Point mutations in a minibinder against an alphaproteobacterial regulator

The target was a regulator from Alphaproteobacteria.

Target sequence: MTTPHQNAGDIALPSDPDRNSSPPAEETRPMEGKQGPLRVLVVEDDFLIAMQSEVALTAAGFEVVGPATTAEEAVALASEAQPTLAVMDIRLASTRDGIDAARQLYQDFAIRCIFATAHDDVHTRGRAEPYAPLGWLPKPYTMASLISVVVEALAQLRRP

Starting binder: PSEAERELRKYLAEFIEVAAELGERRSIEFAIEQARKAIEAGDDKRMRRIIKHHKMFLRKNRQ

In silico complex, binder last:
Amino acid sequence: MTTPHQNAGDIALPSDPDRNSSPPAEETRPMEGKQGPLRVLVVEDDFLIAMQSEVALTAAGFEVVGPATTAEEAVALASEAQPTLAVMDIRLASTRDGIDAARQLYQDFAIRCIFATAHDDVHTRGRAEPYAPLGWLPKPYTMASLISVVVEALAQLRRP
Amino acid sequence: PSEAERELRKYLAEFIEVAAELGERRSIEFAIEQARKAIEAGDDKRMRRIIKHHKMFLRKNRQ
């Protein structure tokens, strides 16, 4: 019997860790299941974004693979380094875009992507959907939001 | 100075020259700050990561 009184009375009253809602706890979430740094492939052809991303990810305890500036480079690096996930700019200055690269990463290596995009519209999501996106990072984004989305994506990958 | 520091200073100078011609002011400011931090820390691994970014930029923007 699922009464509203039972939900409000029993679970909400204790001062458990969830009720404390401590923001620092999320910022200190450990890198689970790994003895060394988790590897994140960055696919980005803009110098400032790519360098800022590597600095932020490294400071957060990740190892960065890349950056790759083309789809071909991303596939080659994924083959060599077996990153846990990729942060993929959809727009690349090459014939193949980031969704094309993500398809190959997914099909060949079972690597899923967080997609960075200036526009997160229905068409773009539809193109990416078959490759099981881990998340979306609308441009312009802060390094804090990048880290947040990567941490969430890793939590998704670790769920049974 | 370490070999990494010597290379970093060389590639930073080349990067600044090309980036200035392209109007990449924010990139220049960020690159200088990151190079300064890595050199002050004597962090050769961090310097090599920065050098990688400079080489990629120069390869993309030079003939």

Nothing was measured at the bench; all structures and effects on binding were computed.

The first mutant, R26→K + F30→V, was predicted to bind far worse than the starting design. On the binder's second helix, R26 had rested against target L48, and F30 had covered target L48, M51, Q52 and V55. The mutant could not be placed reliably. Valine was probably too short to replace the ring, although either mutation could have contributed.

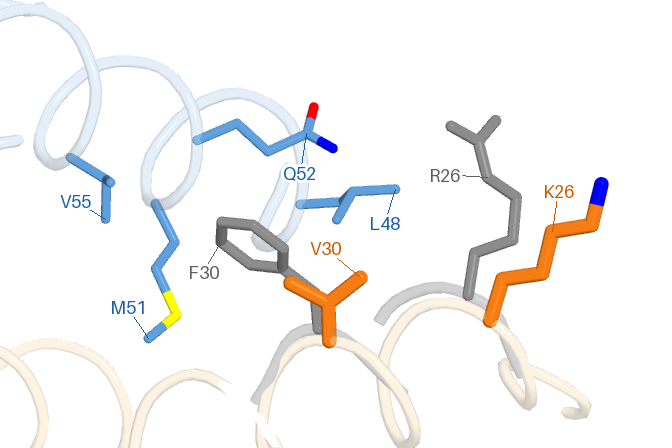
R26→K + F30→V overlaid on the earlier pose, with old side chains gray, new ones orange and target L48, M51, Q52 and V55 blue. Only one of the repeated predictions is pictured each time, with dashes for its possible hydrogen bonds; a bond that most other predictions lack is treated as absent in the text.

With S27→A, predicted binding fell far below that of the working design, still the starting sequence. Alanine kept this second-helix position against target F47, but binder A31 lost F47, and binder K52 lost its bonds to target E54 and G66. The serine hydroxyl may have helped to seat the helices.

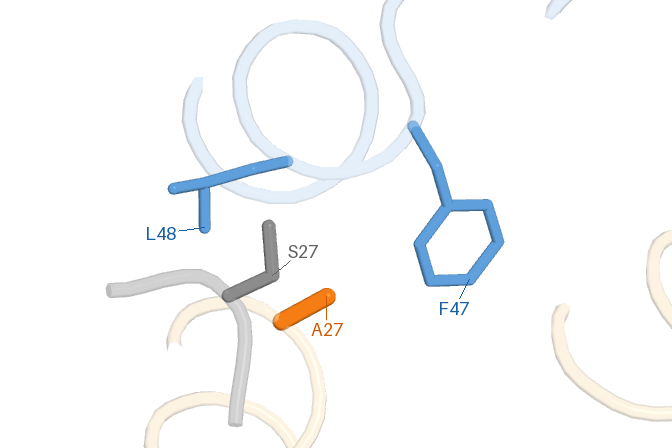
S27→A beside target F47 and L48.

With R46→F + K60→M, both on the third helix, the modelled association improved, and this mutant became the working design. Position 46 made no lasting target contact before or after. Position 60 traded a hydrogen bond to the backbone of target D45 for packing against target T69. Methionine may have suited that edge better than a charged lysine, but neither mutation was tried alone.

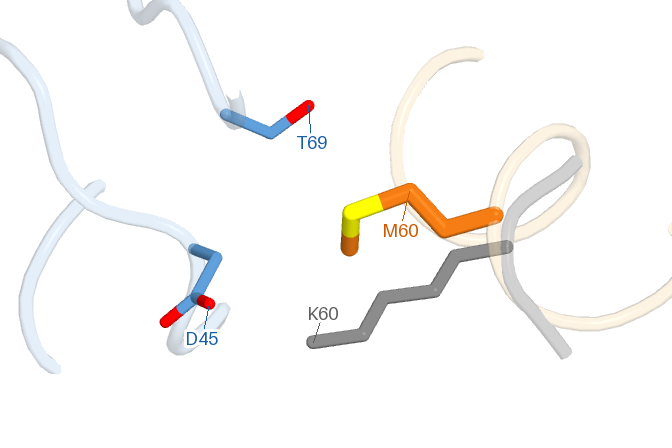
K60→M near target D45 and T69.

For F30→H, the prediction was a large loss of affinity. Phenylalanine had lain across target L48, M51 and Q52, whereas histidine gave no dependable binding mode. Its smaller, more polar ring was presumably a poor partner for this mostly hydrophobic patch.

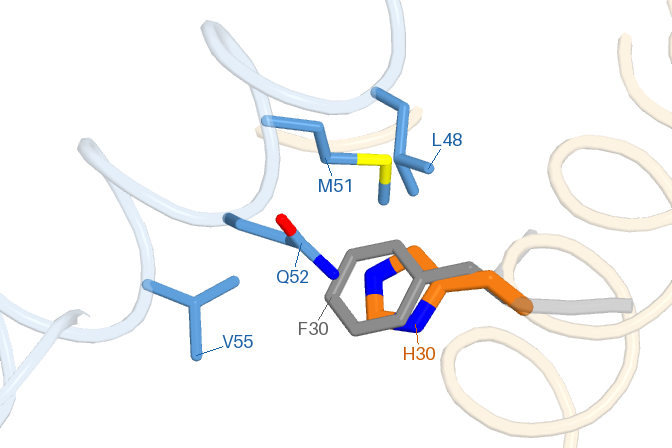
F30→H superimposed on the earlier pose, with target L48, M51, Q52 and V55.

The I50→V mutant was expected to bind much more weakly than the working design. One carbon shorter, this third-helix side chain no longer held steady contact with target M51. Binder A31, Q34 and H53 also parted from target F47, M51 and A50, respectively, suggesting that isoleucine supported the packing around it.

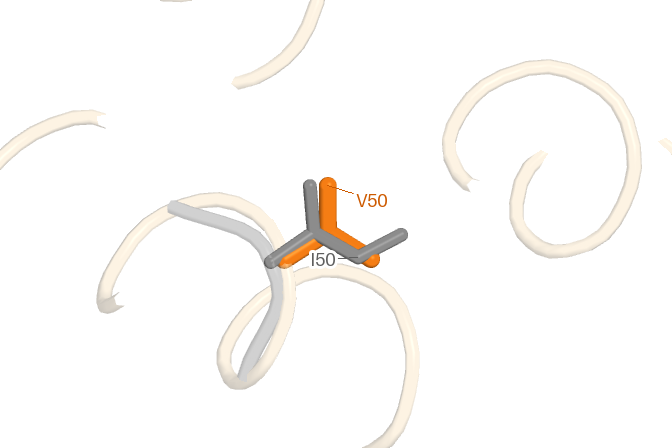
I50→V, with the old binder overlaid on the new pose.

According to the model, R49→S + M60→N sharply lowered affinity. On the third helix, R49 had formed a salt bridge with target E54, while M60 had touched target T69. No reliable complex emerged. Serine lacked arginine's charge and reach, and asparagine lacked methionine's nonpolar surface, so either could have been responsible.

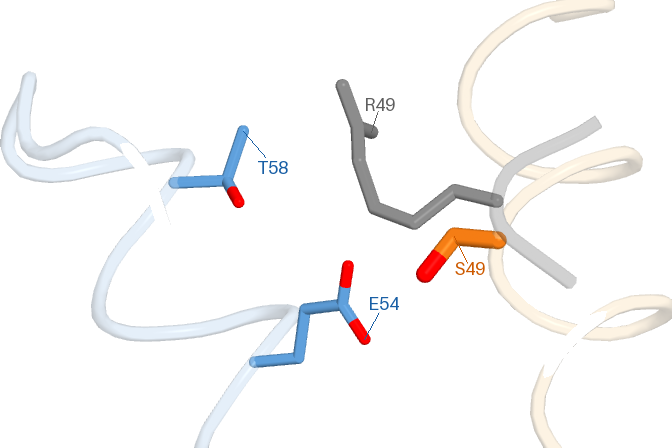
R49→S beside target E54 and T58.

The M56→A mutant was predicted to bind better and was carried forward. Methionine had pressed from the third helix against target P67; alanine only grazed P67 and nearby T69. Meanwhile, binder F46 reached target V55, and binder K52 gained a hydrogen bond to the backbone of target V64. Removing bulk may have let the helix settle more favorably.

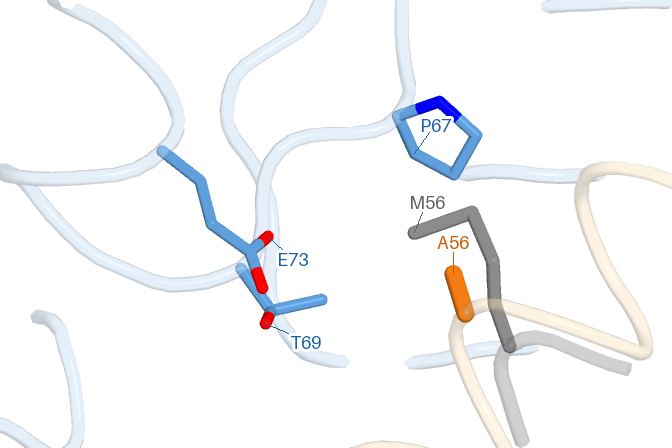
M56→A near target P67, T69 and E73.

With R26→Y + H53→W, the binder ranked far below the working design in computed affinity. From the third helix, H53 had contacted target F47, A50, M51 and P67 and hydrogen-bonded to target E54, while R26 had met target L48. The mutant's placement was uncertain. Tryptophan plausibly overfilled the histidine's site, although the tyrosine's effect could not be separated.

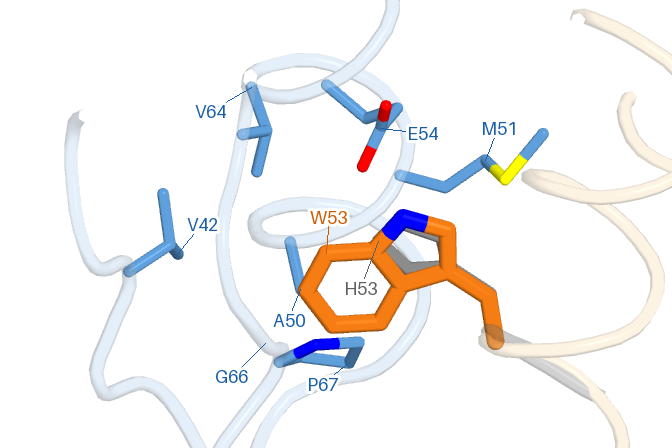
H53→W overlaid on the earlier pose, among target A50, M51, E54 and P67.

With S27→E + R49→I, the modelled association deteriorated severely. Glutamate touched target L48 as well as F47, and isoleucine still lay against target E54 and T58 but could not form the salt bridge. The binder shifted, and its M60 left target D45. Both the lost ion pair and a charge beside hydrophobic residues were plausible costs.

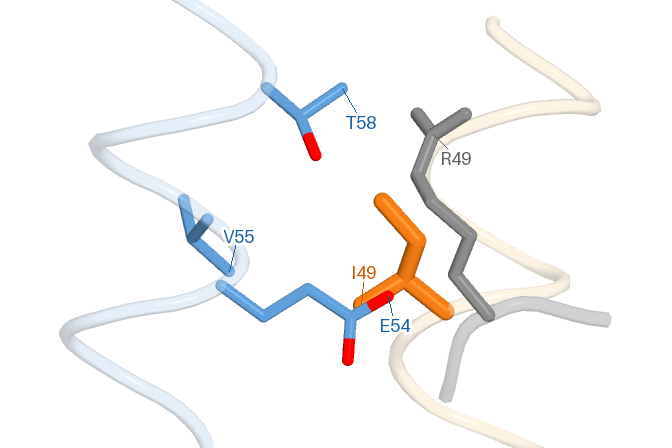
R49→I beside target E54, V55 and T58.

For I32→V + K52→L, the prediction was a gain in affinity, and both mutations joined the working design. Position 32, on the second helix, had no persistent target contact in either form. On the third helix, K52 had bonded to target E54 and the backbone of target V64 and G66, whereas leucine merely brushed target G66 and P67. Binder R49 gained a hydrogen bond to the G66 backbone. Perhaps the two positive side chains had competed for partners, though a contribution from V32 remained possible.

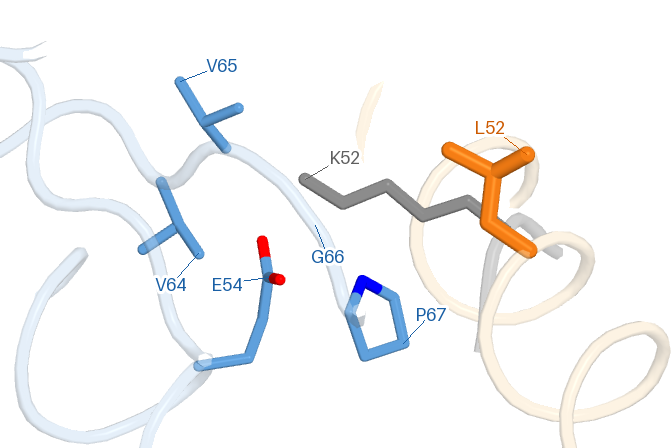
K52→L near target E54, V64, G66 and P67.

The S27→F + F30→L mutant was expected to bind far more weakly, and no trustworthy arrangement was found for it. A large ring may have crowded target F47 where serine had fitted, while leucine may have covered less of target L48, M51, Q52 and V55 than F30 had.

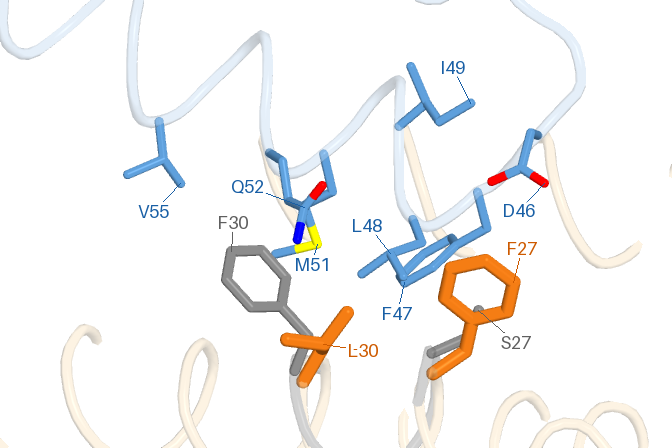
S27→F + F30→L superimposed on the earlier pose, with target F47, L48, M51, Q52 and V55.

In the model, S27→L greatly reduced affinity. Leucine reached target L48 in addition to F47, and binder M60 also met F47, but binder F15, A31 and H53 all lost touch with that ring. The larger side chain apparently disrupted the pocket that the three helices formed around it.

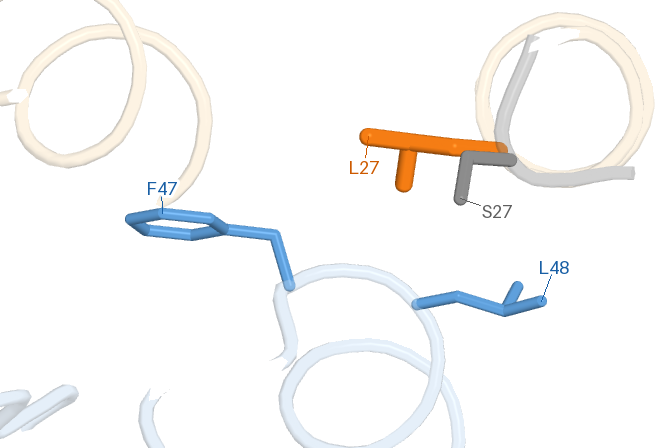
S27→L against target F47 and L48.

The H53→F mutant was predicted to bind about as well as the working design, which was retained. Phenylalanine kept the packing against target F47, A50, M51, E54 and P67 but gave up the hydrogen bond to E54. The binder moved, and its L52 settled against P67. The hydrogen bond thus seemed dispensable when a ring of similar size filled the site.

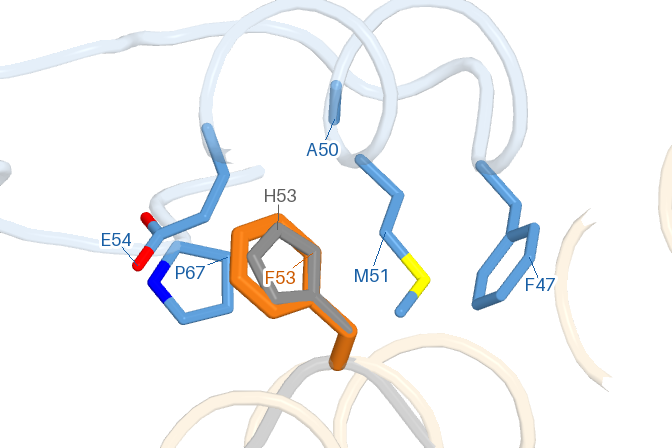
H53→F among target F47, A50, M51, E54 and P67, with the old binder overlaid on the new pose.

With A31→L + Q34→M, both on the second helix, predicted binding dropped far below the working design's. Leucine still touched target F47, but binder H54 no longer did. Methionine kept glutamine's contact with target V55 and lost the one with target M51. Extra bulk at position 31 may have distorted the F47 pocket, though this mutant alone could not establish that.

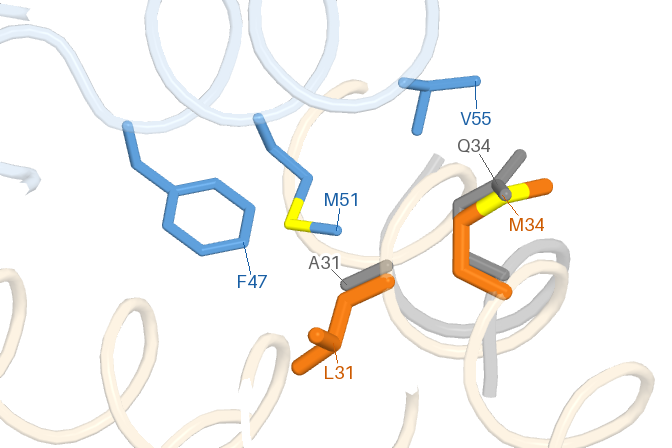
A31→L + Q34→M beside target F47, M51 and V55.

With R59→Y, the computed association weakened greatly. Near the end of the third helix, R59 had formed a salt bridge with target E73, which neutral tyrosine could not reproduce. The mutant had no well-defined position on the target, suggesting that the ion pair had helped to anchor this end.

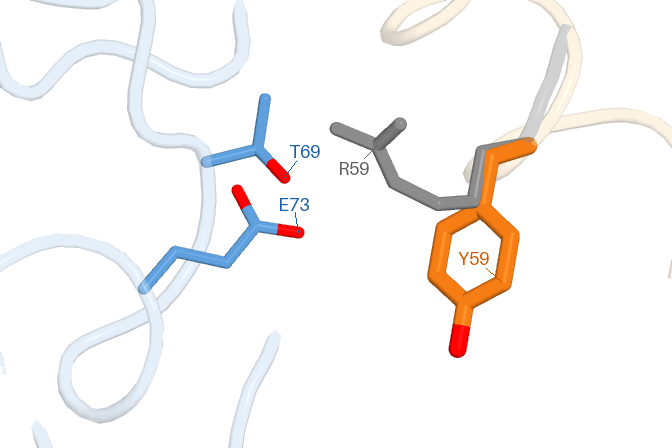
R59→Y overlaid on the earlier pose, near target T69 and E73.

For S27→V + F46→W, the prediction was a loss of affinity. Valine added target L48 to its position's contact with F47, and tryptophan spread from target V55 onto M51 and E54. The binder shifted, however: its F30 gained target F47, and both F30 and Q34 lost target V55. The new contacts apparently did not repay the displaced packing.

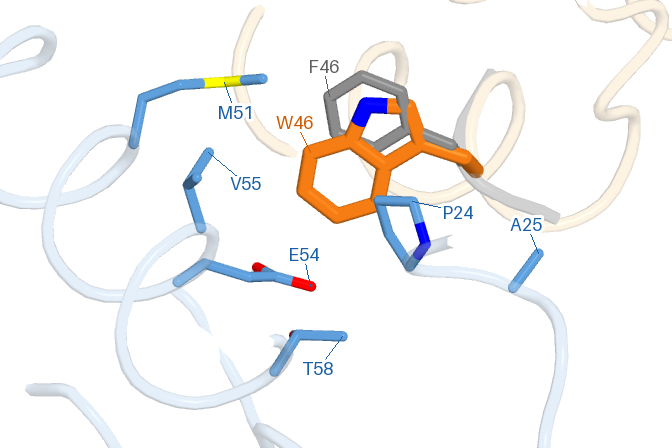
F46→W near target M51, E54, V55 and T58, with the old binder overlaid on the new pose.

The F46→L mutant was expected to bind much less tightly than the working design. Phenylalanine had leaned on target V55, and with leucine the model could not settle on a complex. That modest contact did not fully explain so large an effect.

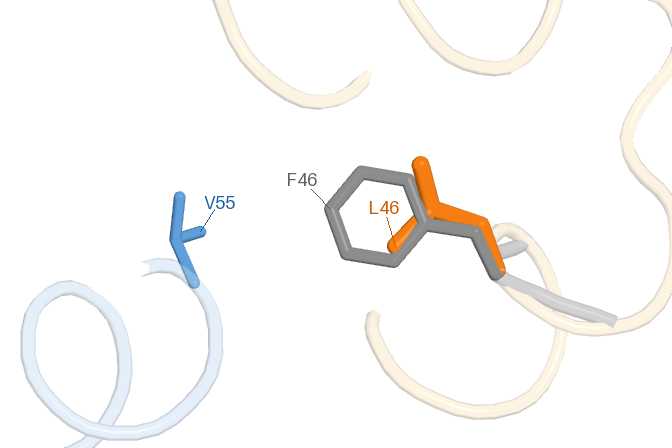
F46→L superimposed on the earlier pose, beside target V55.

According to the model, S27→T + Q34→M left affinity essentially unchanged, and the pair was not adopted. Threonine met target F47 as serine had. Methionine only skimmed target M51, where glutamine had contacted both M51 and V55, and binder F30 also lost V55. Threonine was probably tolerated because it remained small and kept a hydroxyl. The tolerance of M34 also pointed to A31→L as the likelier culprit in that earlier pair.

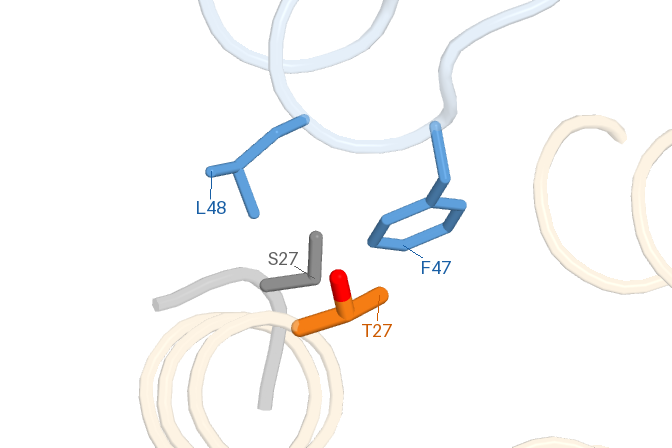
S27→T beside target F47 and L48.

The best design overall carried I32→V + R46→F + K52→L + M56→A + K60→M. It was predicted to bind far better than the start, with a confidently modelled interface.

Final binder: PSEAERELRKYLAEFIEVAAELGERRSIEFAVEQARKAIEAGDDKFMRRIILHHKAFLRMNRQ

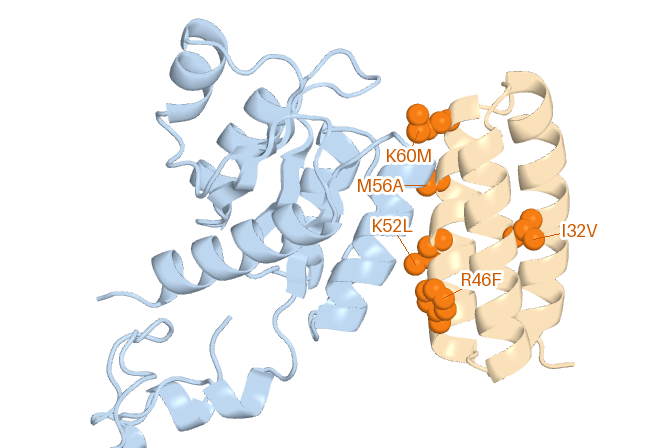
The final complex, with the target pale blue, the binder pale orange and side chains that differ from the start as orange spheres.

The predictions favored a binder that enclosed target F47 with F15, S27, A31, H53, H54 and F57. Within that pocket, they preferred serine or threonine at 27, histidine or phenylalanine at 53, and probably a small side chain at 31. The neighboring hydrophobic surface of target L48, M51 and V55 was best served by phenylalanine at binder positions 30 and 46 and isoleucine at 50, with R26 and Q34 alongside. Arginines at 49 and 59 supplied salt bridges to target E54 and E73. Facing the target loop around P67 and T69, alanine was favored at 56, as were leucine at 52 and methionine at 60, although those two each arrived with another mutation.

The predictions argued against removing the hydroxyl at 27, crowding the F47 pocket, shrinking the side chains at 30, 46 or 50, and giving up either arginine. Larger residues that gained contacts of their own while dislodging their neighbors were also disfavored.